User: The target is a DUF4219 domain-containing protein from Austropuccinia psidii MF-1, and the binder is a 63-residue minibinder.
Target sequence: MNQKLGDPRDIAIIPILDGTNYGHWSLRMKIQLRSKDLLDVCEKTVPHNTKTTITNKWCKASYKAVNLITSRMSELVFQEVVNPETIKKAYLLWTKITDRYASKRAVNRGRVWMDWQRVVYDGNLQNYIHNCCKMAIELEEVNIIIPKDLLSFSLLGKLADDPDLHQFIENLTLNEDLIEKPEEILIRLQD
Starting binder sequence: SKIVKKALSLVKKYLRPGETRIALDYEQYGIFFYRKNGKYYLFIKDYNDDDDDNDIHIEVKYR
Every structure and every outcome discussed here is computed; nothing has been measured at the bench. Take I31K first. The binder's Ile31 sits on strand 2, where its backbone hydrogen-bonds to the target's Tyr63. Any predicted binding benefit from I31K?

Model: None. It's a predicted liability, plainly worse than the starting design, which stays the running best. With Lys31 the model no longer settles on a placement for the binder, so there are no new contacts to read. The old bond came from the backbone, which lysine also has, so the likelier problem is putting a charged side chain where a greasy one was.

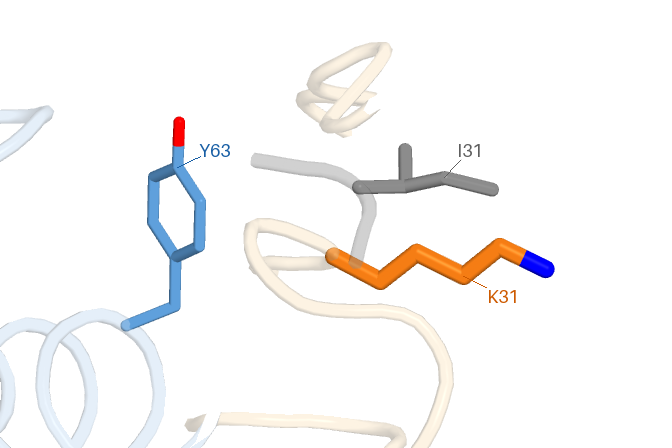
Close-up of I31K, with the old side chain in gray, the new one in orange and the target's Tyr63 in blue. Each close-up shows one of several predicted models, with close polar atoms joined by dashes; a bond that most other predictions lack is treated as absent in the text.

User: Next is G30S, one residue earlier on the same strand. Gly30 has no side chain and only grazes the target's Tyr63. Would the G30S variant be a stronger or a weaker candidate for binding the target?

Model: Weaker, by the prediction, and the edit is dropped. Again the modelled complex loses its definite arrangement. Serine is small, but it is still bigger than glycine, so there may be little spare room here.

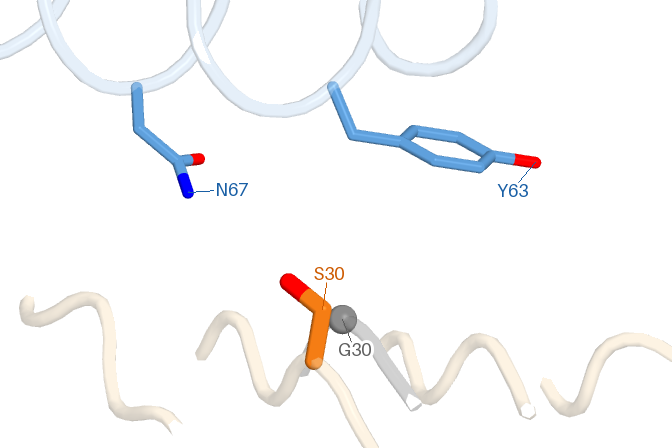
Close-up of G30S beside the target's Tyr63 and Asn67.

User: Now a double edit, L10H/F43I. Leu10 is on helix 1 and has no steady contact with the target. Phe43, on strand 3, packs against the target's Ile87 and Lys88. True or false: L10H/F43I makes the binder a weaker binder of the target?

Model: True, it is predicted to become weaker, so the running best is unchanged. The model can't place this variant reliably either. Isoleucine is greasy but lacks phenylalanine's flat ring, which may matter against Ile87 and Lys88. Still, the two edits came together, and this trial can't say which one did the harm.

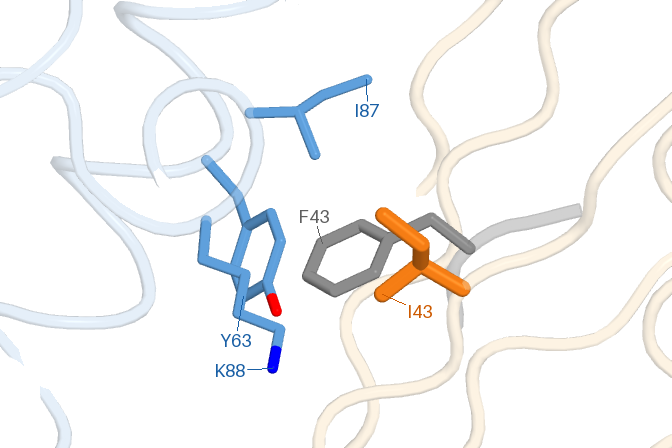
Close-up of F43I, with the target's Tyr63, Ile87 and Lys88.

User: Then D52S. Asp52 lies in a loop and forms a salt bridge with the target's Lys89. Tag the D52S variant with one of: better, worse, tie.

Model: Tie, as predicted, and the running best keeps Asp52. Ser52 has no charge to pair with Lys89 and does little more than brush Lys88. Since losing the salt bridge costs nothing visible, that bridge probably contributes little to the predicted binding.

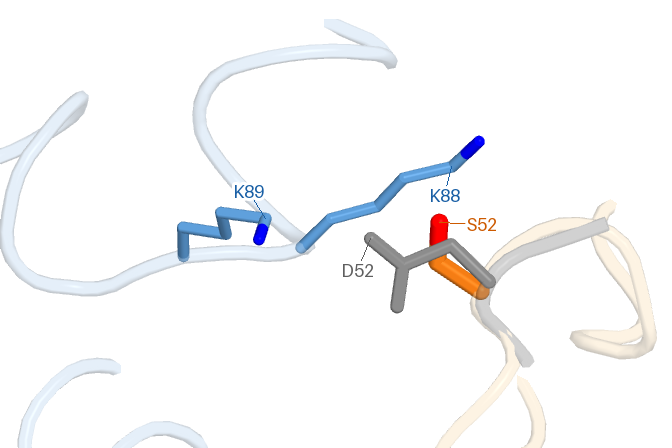
Close-up of D52S near the target's Lys88 and Lys89.

User: Back to helix 1 with L10E, where Leu10 has no lasting contact with the target. Relative to the running best, is the L10E variant a tighter or a looser binder of the target?

Model: Neither; its predicted affinity matches the reference, and the edit isn't carried forward. Glu10 makes no steady contact either. A position that doesn't touch the target can probably change from greasy to charged without much effect on the interface.

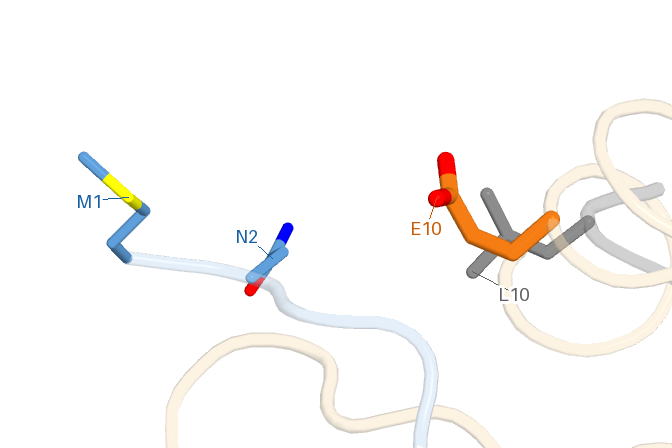
Close-up of L10E, with the target's Met1 and Asn2 the nearest residues drawn.

User: What about D50P? Asp50 is in a loop and packs against the target's Thr55. Were the binder to carry D50P, how would it fare against the target relative to the running best?

Model: Likely better than the reference, by the prediction, so D50P becomes part of the running best. Pro50 still packs against Thr55. Elsewhere, the binder's Ala23 now packs on the target's Leu5, and its Tyr26 on the target's Asn2. Proline is stiffer than aspartate, which may help hold the loop in a shape that suits binding.

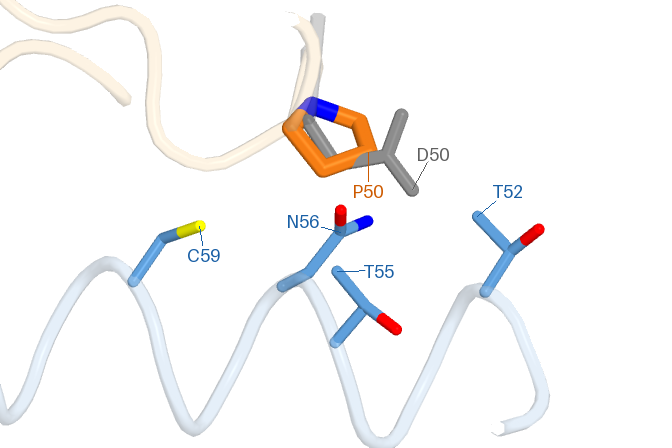
Close-up of D50P, with the target's Thr52, Thr55, Asn56 and Cys59.

User: With D50P in place, consider Y34R/Y47V. Tyr34, on strand 2, packs against the target's Phe78 and Ile87. Tyr47, in a loop, packs against the target's Lys60 and Tyr63. Any predicted binding benefit from this pair?

Model: None. It's a heavy liability, predicted far worse than the running best, which stands. No dependable pose comes out of the model. The pair removes two aromatic rings from the interface, one replaced by a charged side chain and the other by a much smaller one. Either loss could hurt, and the trial doesn't separate them.

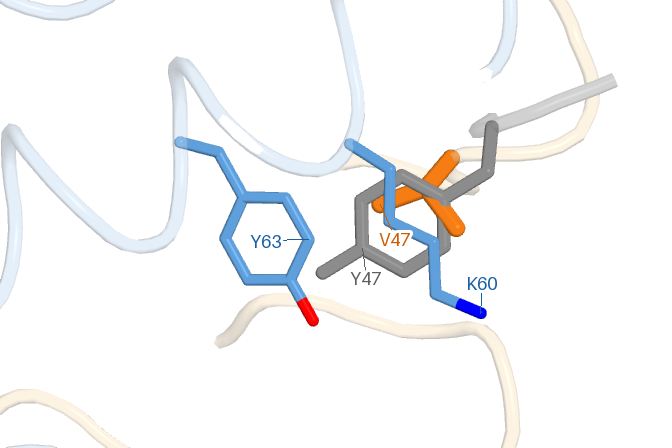
Close-up of Y47V, with the target's Lys60 and Tyr63.

User: Next, R21Y/Y26A, both on strand 1. Arg21 does a lot: its side chain hydrogen-bonds to the backbone of the target's Thr70 and Met73, forms a salt bridge with Glu75 and packs on Phe78. Tyr26 packs on the target's Asn2. Would this variant be a stronger or a weaker candidate?

Model: Weaker, and by a wide margin in the predictions, so both edits are discarded. The modelled interface is no longer well defined. Tyrosine carries no positive charge to pair with Glu75, which is a likely part of the damage, though Y26A may also contribute.

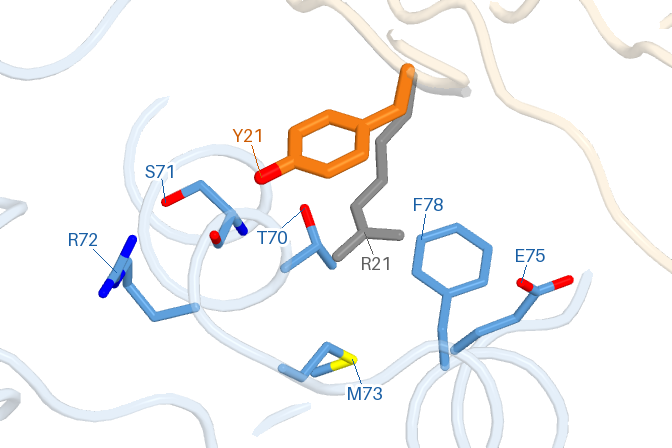
Close-up of R21Y, with the target's Thr70, Ser71, Arg72, Met73, Glu75 and Phe78.

User: Now K45R. Lys45, on strand 3, packs against the target's Cys59. True or false: K45R makes the binder a weaker binder of the target?

Model: False, it is predicted to become a stronger one, and K45R joins D50P in the running best. The side chain of Arg45 hydrogen-bonds to the backbone of the target's Cys59 and Lys88. Some contacts go: Glu19 with Lys4, Ala23 with Leu5, and Leu24's backbone bond to Tyr63, the target residue being the second of each pair. Arginine can form more hydrogen bonds than lysine, which may outweigh those losses.

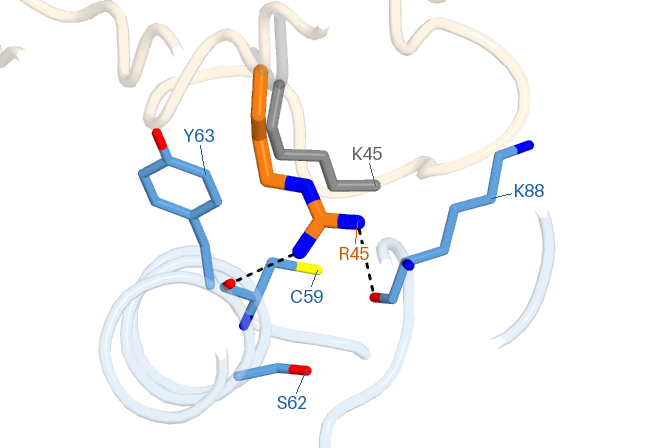
Close-up of K45R, with the target's Cys59, Ser62, Tyr63 and Lys88.

User: Try F43Y/D55S on that design. Phe43 now packs on the target's Tyr63, Ile87 and Lys88, while Asp55, in a loop, just reaches Lys88. Tag this variant: better, worse or tie.

Model: Worse, and predicted to be far worse; the running best holds. Tyr43 keeps only its packing on Ile87, and Ser55 has no steady contact. The binder also loses Phe32's packing on the target's Tyr63, one of Arg45's backbone bonds and the salt bridge from Asp52 to Lys89. Tyrosine's added hydroxyl may sit poorly in a greasy spot, but D55S could share the blame.

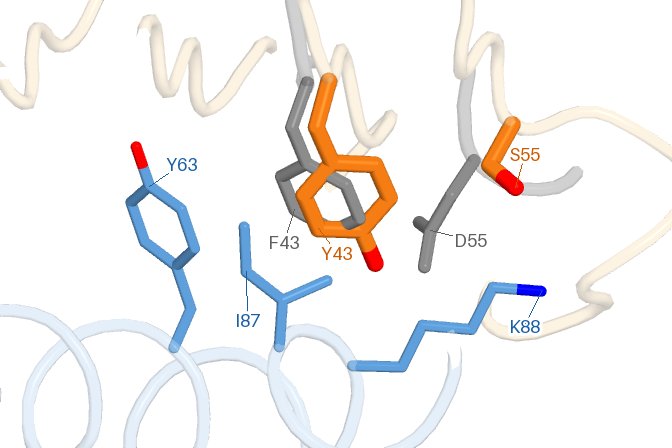
Close-up of F43Y and D55S, with the target's Tyr63, Ile87 and Lys88.

User: And K36L/D55R? Lys36, on strand 2, packs on the target's Gln79, and its side chain hydrogen-bonds to the backbone of Val82. Asp55 again just reaches Lys88. Is this variant a tighter or a looser binder than the running best?

Model: Looser, by a large predicted margin, so neither edit is kept. Leu36 packs on Phe78 and Gln79 but loses the bond to Val82. Arg55 lies against Lys88, positive beside positive, which probably works against binding. Arg45 loses both its backbone bonds and Asp52 its salt bridge, while the binder's Arg35 gains one with Glu75. The two edits' shares can't be told apart.

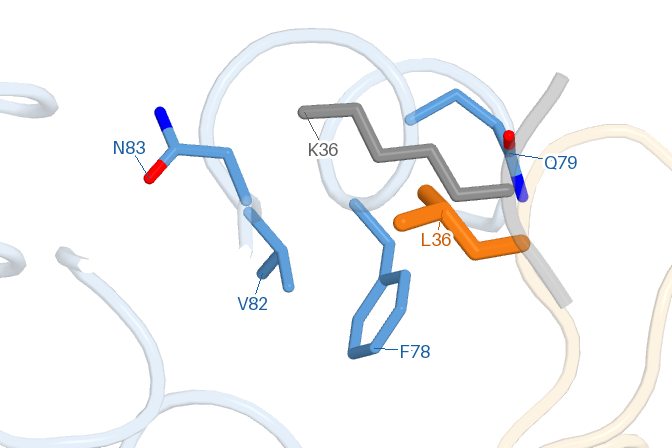
Close-up of K36L, with the target's Phe78, Gln79, Val82 and Asn83.

User: Return to loop position 52 with D52V. In the running best, Asp52 has a backbone hydrogen bond to the target's Lys88 and a salt bridge with Lys89. Were the binder to carry D52V, how would it fare?

Model: Likely on par with the reference, by the prediction, so Asp52 stays. Val52 makes only light contact with Cys59, Lys88 and Lys89. As with D52S, giving up the charge has no clear predicted cost.

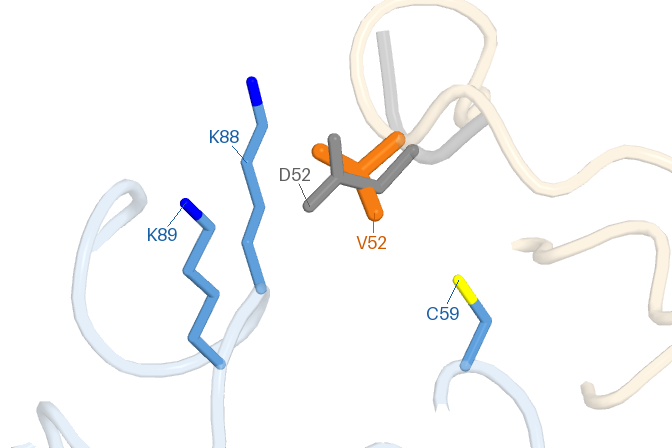
Close-up of D52V, with the target's Cys59, Lys88 and Lys89.

User: What of two aromatics in that loop, D52Y/D53Y? Asp52 has the contacts just described, and Asp53 barely meets Lys88. Any predicted binding benefit?

Model: No; the pair is a predicted liability, and the running best is unchanged. Tyr52 does pack on Cys59 and Lys89, but Tyr53 finds no steady partner. Leu24's backbone bond to Tyr63 returns and Pro50 packs on Thr52, yet Asp25 loses its salt bridge with Lys64, and Phe32 its contacts with Tyr63. Two bulky rings may be hard for this loop to accommodate, though the trial can't say which matters more.

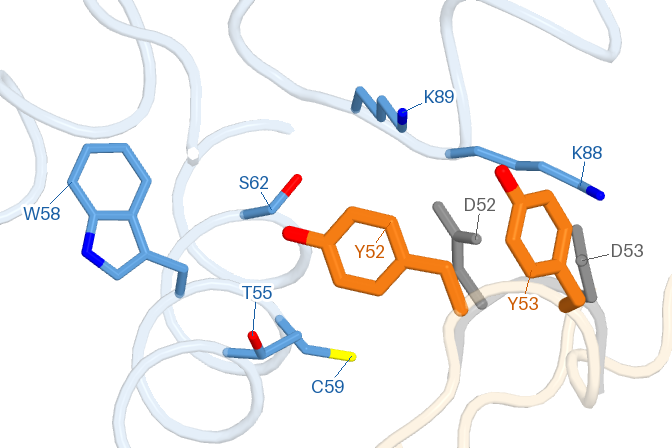
Close-up of D52Y and D53Y, with the target's Thr55, Trp58, Cys59, Ser62, Lys88 and Lys89.

User: Next, G30Q/F43Y. Gly30 just grazes the target's Tyr63, and Phe43 packs on Tyr63, Ile87 and Lys88. Stronger or weaker candidate?

Model: Weaker, and far weaker in the predictions, so the edits are set aside. Gln30 now packs on Tyr63, while Tyr43 keeps Ile87 and Lys88 but not Tyr63. Asp25's salt bridge with Lys64 and Phe32's contacts with Tyr63 disappear too. The larger side chain at position 30 may be crowding this area, but F43Y came along with it, so the cause stays open.

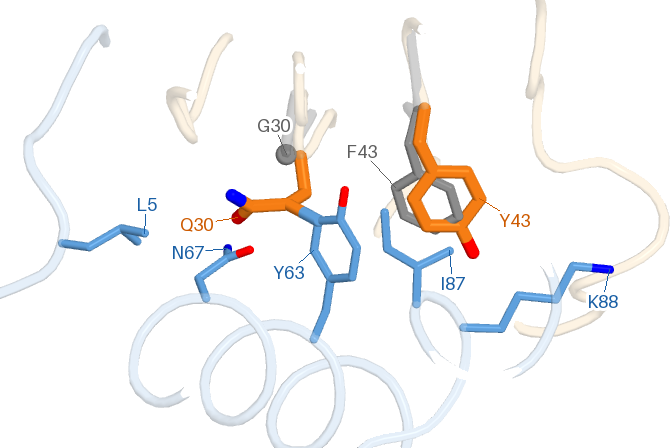
Close-up of G30Q and F43Y, with the target's Leu5, Tyr63, Asn67, Ile87 and Lys88.

User: Then G30Y/N48F. Gly30 is as before, and Asn48, in a loop, lightly touches the target's Asn56. True or false: this pair makes the binder a weaker binder?

Model: True, it becomes much weaker by the prediction, and the running best survives. The model finds no trustworthy placement. Size at position 30 is again a plausible cause, with N48F as an untested alternative.

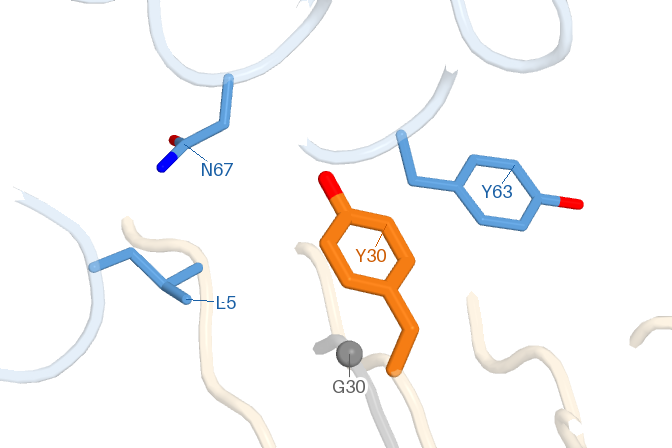
Close-up of G30Y, with the target's Leu5, Tyr63 and Asn67.

User: Consider D25E/D52I. Asp25, on strand 1, forms a salt bridge with the target's Lys64. Asp52 has its backbone bond to Lys88 and its salt bridge with Lys89. Better, worse or tie?

Model: Better, and by a large predicted margin, so both edits enter the running best. Glu25 keeps the salt bridge with Lys64. Ile52 keeps the backbone bond and packs on Lys89. Leu24's backbone bond to Tyr63 returns, and Asp55 gains a salt bridge with Lys88, while Phe32 loses its contacts with Tyr63 and Phe43 its packing on Lys88. The contacts don't fully explain so large a gain. D52V alone is a tie, so a greasy residue at 52 may not be the whole story, but D25E is never tried alone.

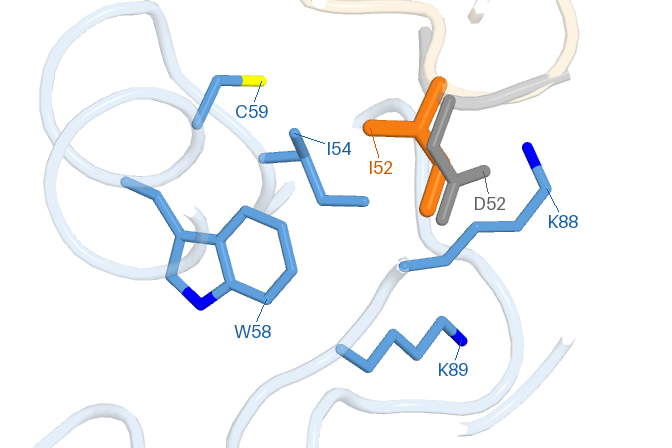
Close-up of D52I, with the target's Ile54, Trp58, Cys59, Lys88 and Lys89.

User: Which design ends up as the overall best?

Model: This last one, carrying D25E, K45R, D50P and D52I. It is predicted to be far better than the starting design, with a confidently modelled interface.
Final binder sequence: SKIVKKALSLVKKYLRPGETRIALEYEQYGIFFYRKNGKYYLFIRDYNDPDIDNDIHIEVKYR

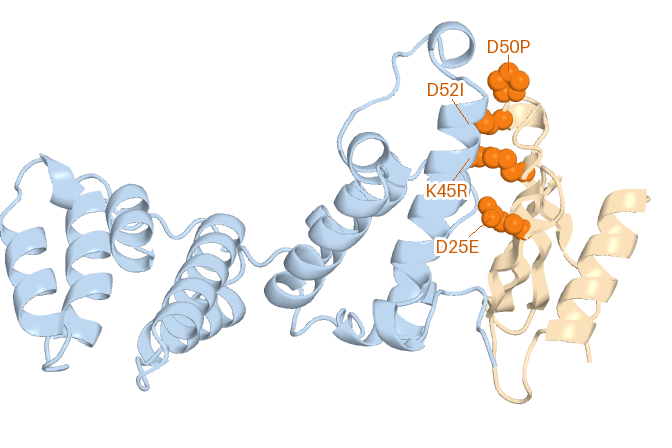
The whole final complex, target in pale blue and binder in pale orange, with the side chains that differ from the start shown as orange spheres.

User: So what does this target want from a binder?

Model: The predictions favor a few things. Keep a positive, hydrogen-bonding side chain at binder position 21, where Arg21 meets the target's Glu75 and the backbone of Thr70 and Met73. Keep aromatics at 32, 34, 43 and 47, facing Tyr63, Phe78, Ile87 and Lys60. Phe32 is never varied, and the losses at the other three all come in double edits, so that advice rests partly on the contacts. At 43, even tyrosine appears only in losing pairs.

Arginine suits 45, where it reaches the backbone of Cys59 and Lys88. An acid at 25 can pair with Lys64, and one at 55 with Lys88; a positive charge at 55 looks risky. Lysine at 36 seems worth keeping for its bond to Val82, though K36L is tested only alongside D55R.

Leave position 30 as glycine: serine alone is predicted to hurt, and both larger residues sit in losing pairs. Avoid a charge at 31, where lysine fails by itself. Proline is favored at 50. Position 52 is forgiving: serine and valine tie, and isoleucine belongs to the best design, but tyrosine there, paired with D53Y, does worse. Position 10, away from the target, tolerates glutamate and offers little to gain.